# Shaping a nanobody against a thioredoxin-like protein

The target is a thioredoxin-like fold domain-containing protein from Hydrogenophilales: MPPVRNLHKDGVAARAIHGAILLVLVEKGCVYCQHALDDFLIPMSRNRDYRRRLVMRRLKVSGKTNITDFDGRLVPAKTIAGRYGQQIVPAVVLLDSQGRLLGEPLVGLTTPEYYGLYLDQAIDAAVAKVRGQTPPP

The starting binder is a nanobody (VHH) of 114 residues: QVQLQESGGGLVQAGGSLRLSCAASGSIISKMASGWYRQAPGKQREFVAISFLGRTNYAGSVKGRFTISRDNAKNTVYLQMNSLEPEDTAVYYCNVQSFSDEYWGQGTQVTVSA

Folding the sequences together gives this model.
């Protein structure tokens, strides 16, 4: 699952597939972040059905490398994390091609059995909004 | 203060069926994922089935035999248990969970005799 470097390009890529951006906010030494990544998000990022609907990126909140924002400006990782109000990691946000939220952020971790259902519901709802459709049940 | 109440447990012979119900005192079933866990004597609590907005997931040991469903108007979740086996003997717990909240019922006993 690639780290975020250029959200402007990620926005272009999301438009090209009529899809959303899934951004996962993580921190160094975060055990729960590693569980979310290893058990769900990394396998999903390799799956064709998710790649057809999502541009998936990870953001290290304490990262030192500046990121190209949706408007093309270079900003610190903490600026992007702060935009979505995330004090707690892991956090998953679903964004349109302009970086607007497509639903409530998924903050923290549930038990594994529930996390996958919440992820899929949030993804389906976000993609339906981008495509002007009613979310599937 | 949300409360969950399970019902429908009991004694049944192998091959039989039971339907468990979980009624919530608040309007949370339409908004949160809900499901069933079970605990056999001397064992850890284990996942059985969950449902959220038409999505379901089942433990491998019950898939094809158990069906979770919900009635949002009654704020109730159900577990239809068919083809019961002695290994299904356990206390069954209703669980409702979001990222910020978790609720458990008190449990209902299911006993499957050979």
């Amino acid at each position: 699952m690639p780290p975020v470097r250029n959200l402007h390009k990620d926005g272009v890529a999301a438009r090209a597939i009529h899809g959303a951006i899934l951004l996962v906010l993580v921190e160094k030494g975060c055990v729960y972040c590693q569980h979310a990544l290893d058990d769900f998000l990394i396998p999903m990022s390799r799956n064709r059905d998710y790649r057809r609907r999502l541009v998936m990126r990870r953001l290290k909140v304490s990262g030192k490398t500046n990121i190209t924002d949706f408007d093309g400006r270079l900003v610190p990782a903490k600026t992007i994390a702060g935009r979505y109000g995330q004090q707690i990691v892991p956090a998953v946000v679903l964004l349109d091609s302009q970086g607007r939220l497509l639903g409530e952020p998924l903050v923290g971790l549930t038990t594994p059995e529930y996390y996958g259902l919440y992820l899929d519901q949030a993804i389906d709802a976000a993609v339906a909004k981008v495509r002007g459709q009613t979310p599937p049940p | 203060q949300v409360q969950l109440q399970e019902s429908g447990g009991g004694l049944v012979q192998a091959g039989g069926s039971l339907r468990l119900s979980c009624a919530a005192s608040g309007s949370i079933i339409s908004k949160m994922a809900s499901g069933w866990y079970r605990q056999a004597p001397g064992k850890q609590r284990e996942f059985v089935a969950i449902s959220f907005l038409g999505r379901t997931n089942y433990a491998g040991s019950v898939k094809g035999r158990f069906t979770i469903s919900r009635d949002n108007a009654k704020n109730t979740v159900y577990l239809q248990m068919n083809s019961l086996e002695p290994e299904d003997t356990a206390v069954y717990y209703c669980n409702v969970q979001s990222f910020s909240d978790e609720y458990w019922g008190q449990g209902t006993q299911v006993t499957v005799s050979a």

The site on the target comprises a loop from Leu106 to Thr111, a helical stretch from Glu113 to Asp124, and the terminal Pro136 and Pro137. The nanobody meets it with its three CDR loops and part of its framework. Numbering runs sequentially along each chain, without an antibody scheme. Every residue named here from 106 upward is the target's, and the rest are the binder's.

All structures and effects on binding come from computational prediction, and none is measured. Each candidate is built from, and compared with, the baseline, meaning the best design so far.

## CDR2 and CDR3 around the target helix

Problem. Binder Phe52 rests on target Leu117, Tyr118 and Gln121, while binder Phe99 lies between the target loop and Tyr115 and Tyr118. Does F52L with F99L improve binding, or is it a liability?

Solution. It is predicted to be a serious liability. No reliable bound arrangement emerges. Losing aromatic surface may be the cause, but this candidate cannot show which position is responsible.

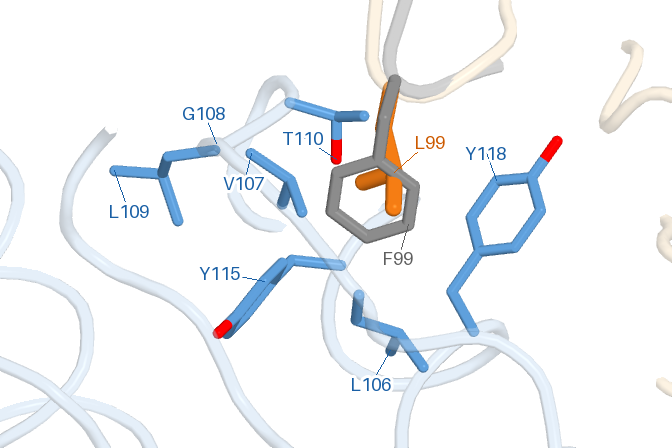
F99L with the target loop, Tyr115 and Tyr118, showing the old side chain in gray, the new one in orange and target residues in blue. Throughout, dashed lines are the polar contacts of just the one model drawn; the description keeps to bonds found in a majority of the models.

Problem. Binder Ile50 touches target Glu113, Tyr114 and Leu117, next to the patch under Phe52. For binding, is I50V with F52L an upgrade or a downgrade?

Solution. It is a predicted upgrade, and both substitutions enter the baseline. Val50 keeps Tyr114 and Leu117 but leaves Glu113, and Leu52 keeps Leu117 and Tyr118. Binder Gln97 gains contact with Thr110, although hydrogen bonds from Tyr37 to Glu113 and from Gln97 to the Thr111 side chain disappear. Smaller hydrophobic residues may seat the helix better, but neither substitution can take the credit alone.

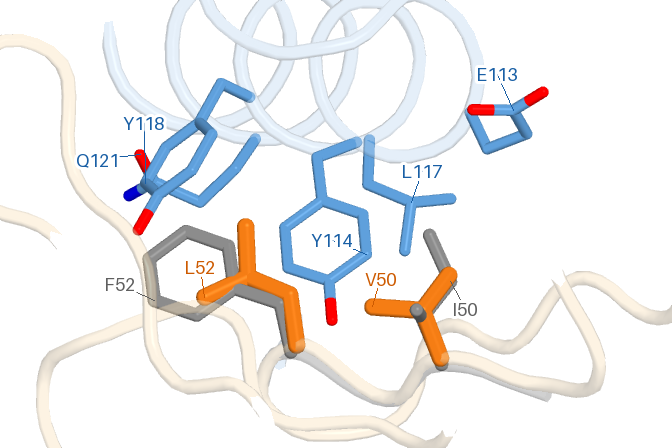
I50V and F52L with target Glu113, Tyr114, Leu117, Tyr118 and Gln121.

## The target's tyrosines and their surroundings

Problem. Binder Ser34 only grazes target Tyr114. In terms of binding, is S34F an improvement or a regression over the baseline?

Solution. It is a predicted regression. Phe34 still only grazes Tyr114, and Gln97 loses its contact with Thr110. The ring adds no useful contact and may disturb neighboring binder residues.

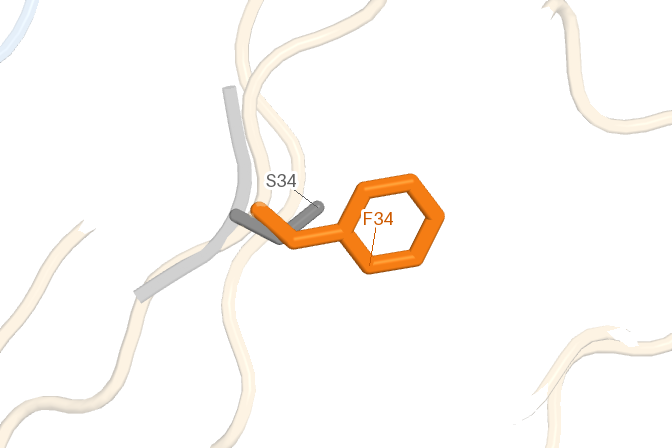
S34F, with no target residue near enough to be drawn.

Problem. Binder Arg55 lies along target Leu117, Asp120 and Gln121, forms a salt bridge with Asp124 and hydrogen-bonds to the Pro137 backbone. Phe99 sits between loop and helix. Is R55L with F99Y any cause for concern?

Solution. Yes, binding is predicted to worsen greatly, and the binder cannot be placed with confidence. Leucine cannot form the salt bridge, and tyrosine brings a hydroxyl into what may be a snug pocket. Either could be responsible.

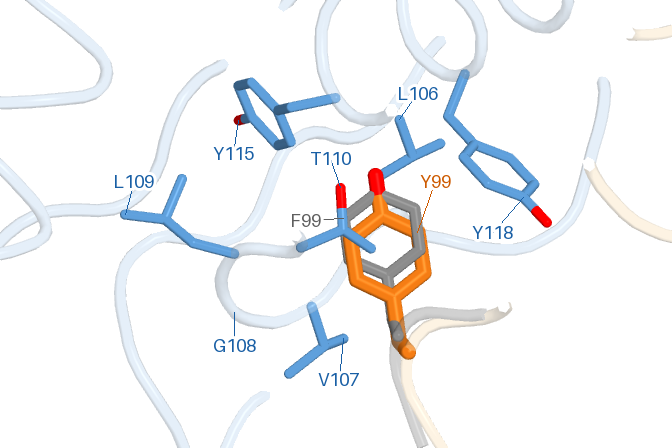
F99Y with target Leu106 through Thr110, Tyr115 and Tyr118.

Problem. Binder Leu52 leans on target Leu117 and Tyr118, and binder Asn95 hydrogen-bonds to Tyr114 through backbone and side chain. Is L52Q with N95I a good or a bad idea for binding?

Solution. It is a bad idea, since computed binding drops sharply and no dependable complex forms. The pair puts a polar amide on a hydrophobic patch and removes a hydrogen-bonding side chain from beside Tyr114. These possible costs cannot be separated.

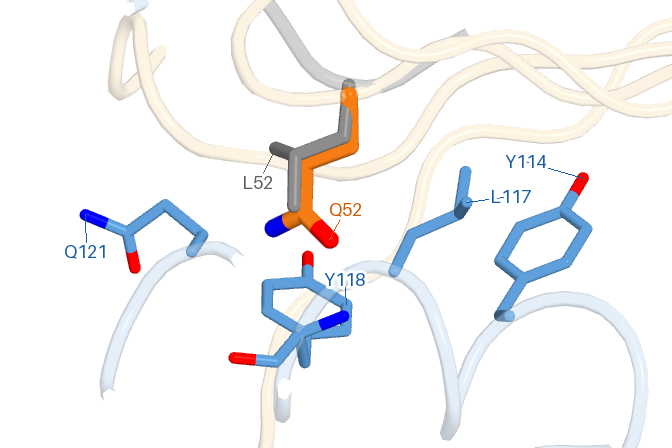
L52Q, laid onto the earlier design's pose, with target Tyr114, Leu117, Tyr118 and Gln121.

Problem. Binder Met32 makes only glancing contact with target Tyr118. Should M32W be considered a gain-of-binding substitution?

Solution. No, the predicted effect is neutral, and the baseline keeps Met32. Trp32 does settle against Tyr118, and Gln97 regains its hydrogen bond to the Thr111 side chain. The contacts do not explain why these additions bring no benefit.

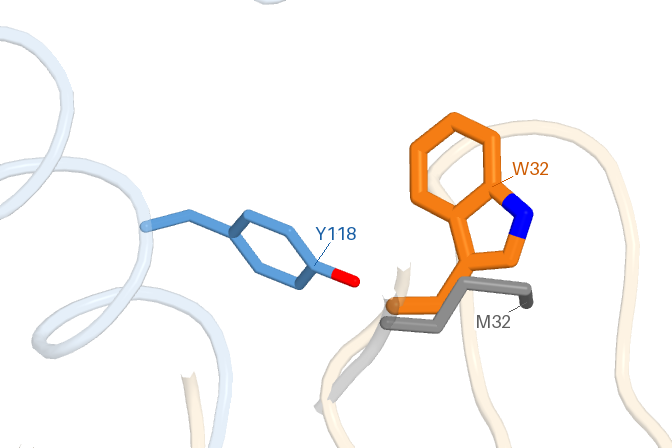
M32W with target Tyr118.

## CDR3 and the target loop

Problem. Binder Phe99 contacts target Leu106 through Thr110, as well as Tyr115 and Tyr118. Does F99I improve binding, or is it a liability?

Solution. It is a severe liability in the prediction, which finds no convincing pose. Isoleucine is hydrophobic but short and branched, so it probably cannot span loop and helix as a flat ring does.

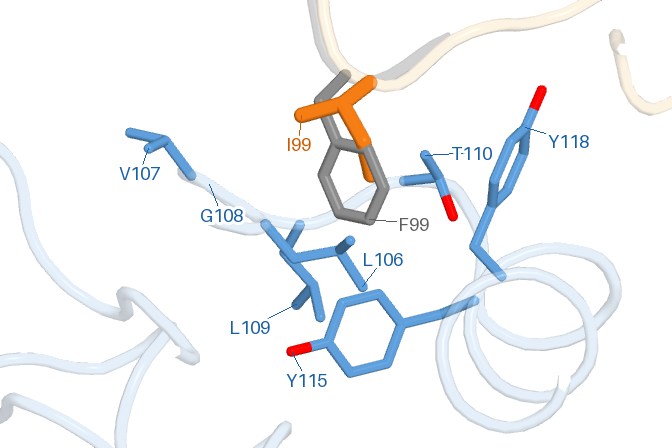
F99I with the target loop, Tyr115 and Tyr118.

Problem. Binder Gln97 touches target Thr110 and Tyr114. Its side chain hydrogen-bonds to the Thr111 backbone, and its own backbone to Tyr118. Is Q97S an upgrade or a downgrade for binding?

Solution. It is a large predicted downgrade, leaving the binder's position uncertain. Serine is also polar, but is likely too short to reach the Thr111 backbone while covering Tyr114.

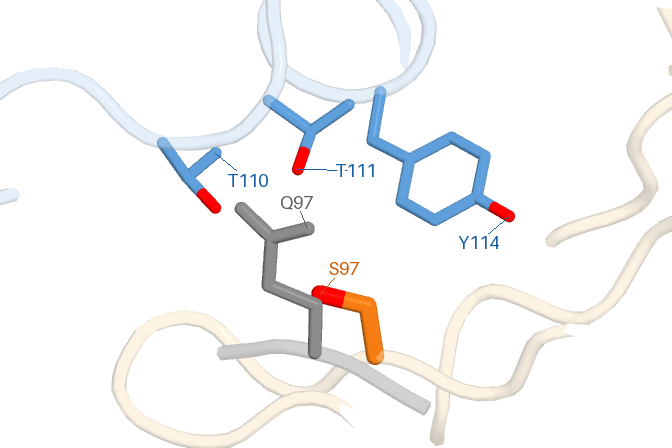
Q97S with target Thr110, Thr111 and Tyr114.

Problem. The ring of binder Phe99 links the target loop with Tyr115 and Tyr118. Is F99N an improvement or a regression in binding?

Solution. It is a steep regression in modelled binding. Asn99 touches Val107 and hydrogen-bonds to its backbone, and Gln97 gains a hydrogen bond to Thr111, but the ring's other contacts vanish. The new polar bonds apparently cannot replace the buried surface.

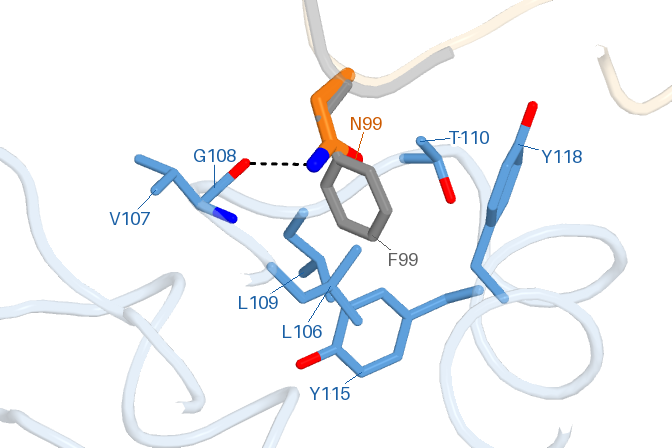
F99N with target Leu106 through Thr110, Tyr115 and Tyr118.

## The helix face and the terminal prolines

Problem. Binder Leu53 lies against target Gln121 and Pro137. Is L53G any cause for concern?

Solution. No, it is expected to enhance binding, and Gly53 joins the baseline. Glycine merely brushes Pro137, so added contact does not explain the gain. It may relieve crowding or let CDR2 turn more comfortably.

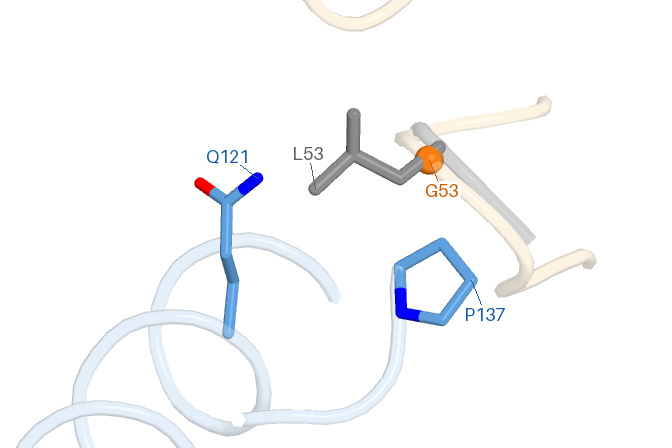
L53G with target Gln121 and Pro137.

Problem. Binder Asn95 rests against target Tyr114 and hydrogen-bonds to it through backbone and side chain. Is N95H a good or a bad idea for binding?

Solution. It is a good idea, as predicted affinity rises, and His95 is carried forward. Histidine makes the same kinds of contact, so the reason is not evident from them. Its ring may fit the tyrosine more closely while preserving the hydrogen bonding.

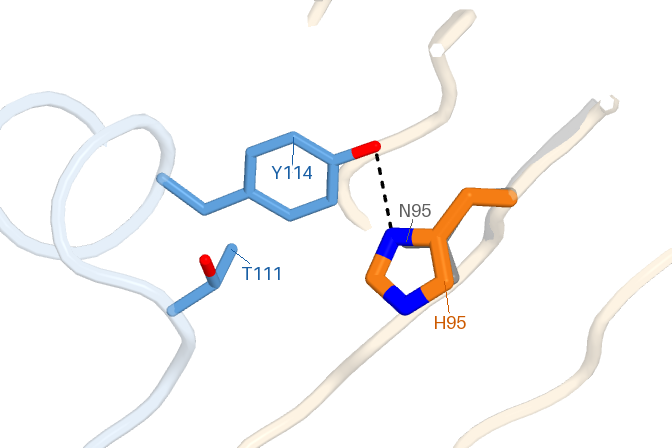
N95H with target Thr111 and Tyr114.

Problem. Binder Arg55 runs along target Leu117, Asp120 and Gln121 and pairs with Asp124, while binder Ser98 skims Thr110 and Tyr118. Should R55L with S98F be considered a gain-of-binding candidate?

Solution. No, it is predicted to lose a great deal of binding. Leu55 keeps the packing but loses the salt bridge, and Phe98 scarcely reaches Tyr118. Binder Gly54 gains a backbone-to-backbone hydrogen bond with Pro137, while Phe47 leaves Tyr114. The missing charge pair is a plausible cause, although R55L is never tested alone.

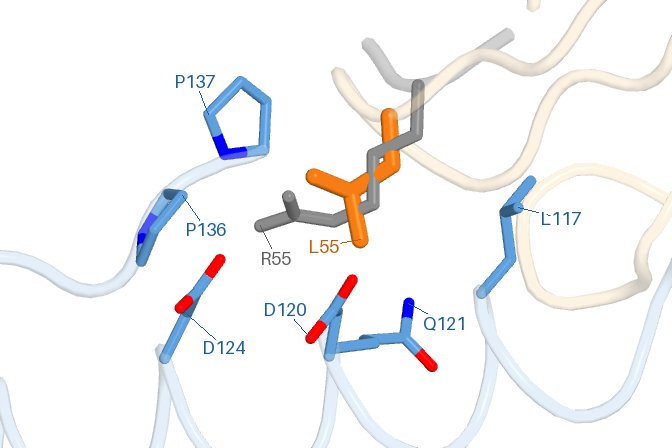
R55L with target Leu117, Asp120, Gln121, Asp124, Pro136 and Pro137.

Problem. Binder Ala33 nestles against target Tyr114 and Tyr118, and its backbone hydrogen-bonds to Tyr118. Does A33L improve binding, or is it a liability?

Solution. It is a major predicted liability, with no trustworthy docking arrangement. The space beside the tyrosines probably accommodates a methyl group but not leucine's bulk.

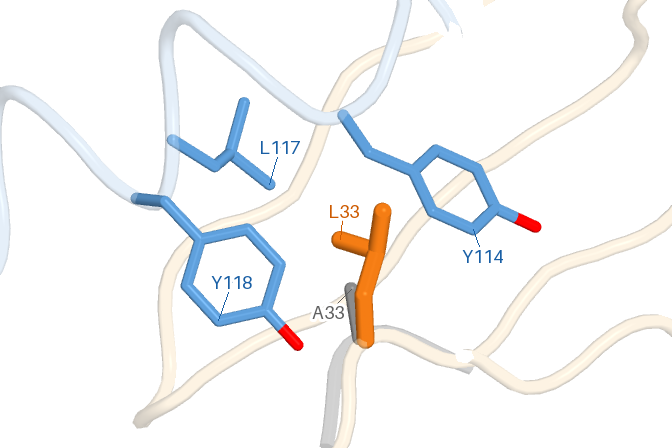
A33L, laid onto the earlier design's pose, with target Tyr114, Leu117 and Tyr118.

Problem. Binder Val50 touches target Tyr114 and Leu117. Is V50I, which restores the starting residue, an upgrade or a downgrade for binding?

Solution. It is a large computed downgrade. Ile50 reaches Glu113 again and Gln97 gains a hydrogen bond to Thr111. However, Tyr37 loses its hydrogen bond to Thr111, Phe47 leaves Tyr114, and Arg55 leaves Leu117. The extra carbon may shift the helix against its other partners. This isolates the value of valine in the present baseline and suggests that I50V contributes to the earlier paired gain.

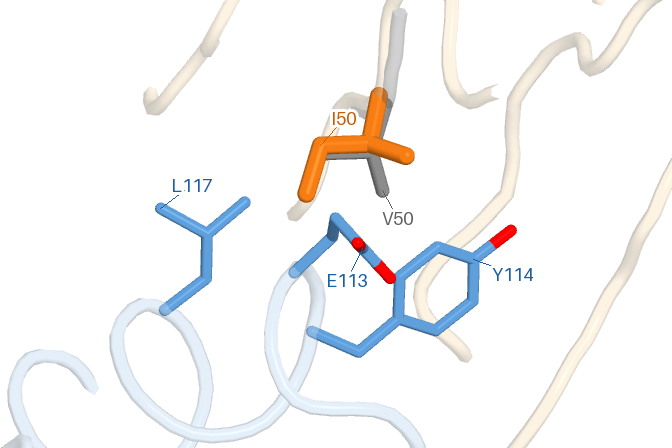
V50I with target Glu113, Tyr114 and Leu117.

Problem. Binder Gly54 is just within reach of target Pro137. Is G54L an improvement or a regression in binding?

Solution. Neither, as it is predicted to perform on par, and Gly54 stays. Leu54 makes fuller contact with Pro137, but a chain end may be too mobile or exposed for that to matter.

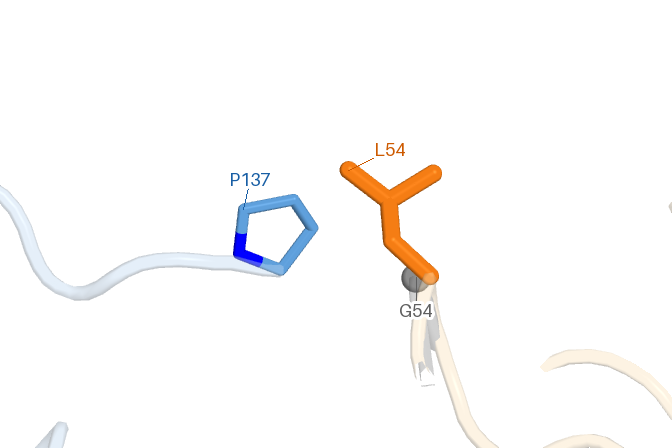
G54L with target Pro137.

## CDR1 and CDR3 beside target Tyr118

Problem. Binder Met32 lightly brushes target Tyr118, while binder Phe99 contacts Leu106, Gly108, Leu109, Thr110, Tyr115 and Tyr118. Is M32I with F99S any cause for concern?

Solution. Yes, binding is predicted to worsen greatly, and the baseline stands. Ile32 remains marginal. Ser99 hydrogen-bonds to the Val107 backbone but keeps only Gly108 of the ring's partners. Loss of the ring is the likelier cause, given F99I and F99N, though this pair does not isolate it.

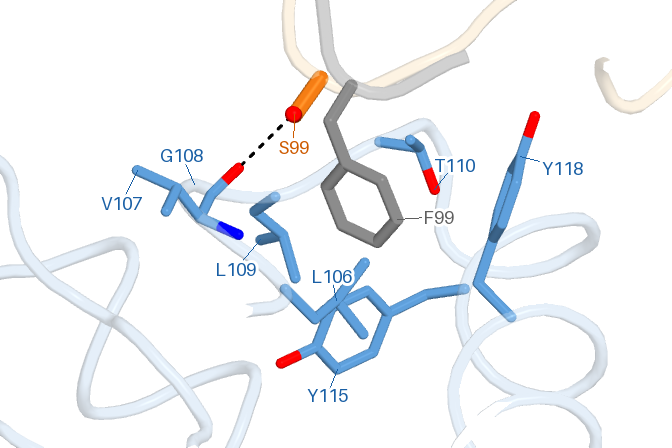
F99S with the target loop, Tyr115 and Tyr118.

## The whole interface

The best design carries I50V, F52L, L53G and N95H: QVQLQESGGGLVQAGGSLRLSCAASGSIISKMASGWYRQAPGKQREFVAVSLGGRTNYAGSVKGRFTISRDNAKNTVYLQMNSLEPEDTAVYYCHVQSFSDEYWGQGTQVTVSA

Its predicted binding is far better than that of the starting nanobody, and its interface is modelled with confidence.

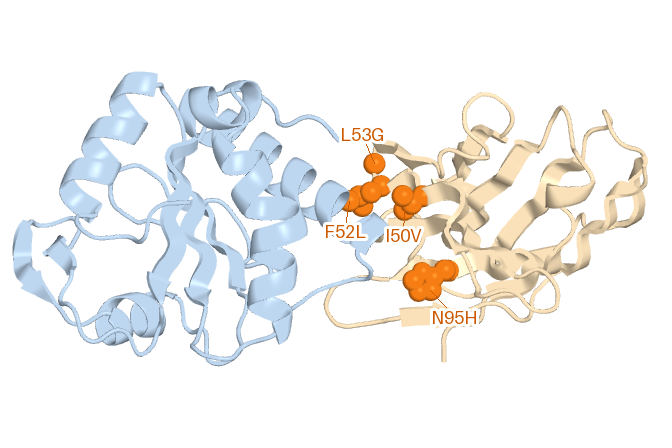
The final complex, with the target in pale blue, the binder in pale orange and side chains that differ from the start as orange spheres.

The predictions favor a binder built around target Tyr114 and Tyr118 and the adjoining loop. In CDR3, they favor phenylalanine at 99 to span loop and helix, glutamine at 97 to reach the Thr111 backbone, and histidine at 95 to hydrogen-bond with Tyr114. Against the helix, they favor compact hydrophobic residues in Ala33 and Val50, with Leu52 alongside and framework Tyr37 and Phe47 in support. At the edge, they favor glycine at 53 and probably arginine at 55, opposite target Asp124.

The predictions argue against replacing Phe99 with an aliphatic or small polar residue, shortening Gln97, or adding bulk at binder positions 33, 34 and 50. Larger side chains at 32 and 54 add contact without predicted benefit, so a close fit around the target's tyrosines appears to matter more than extra surface at the rim.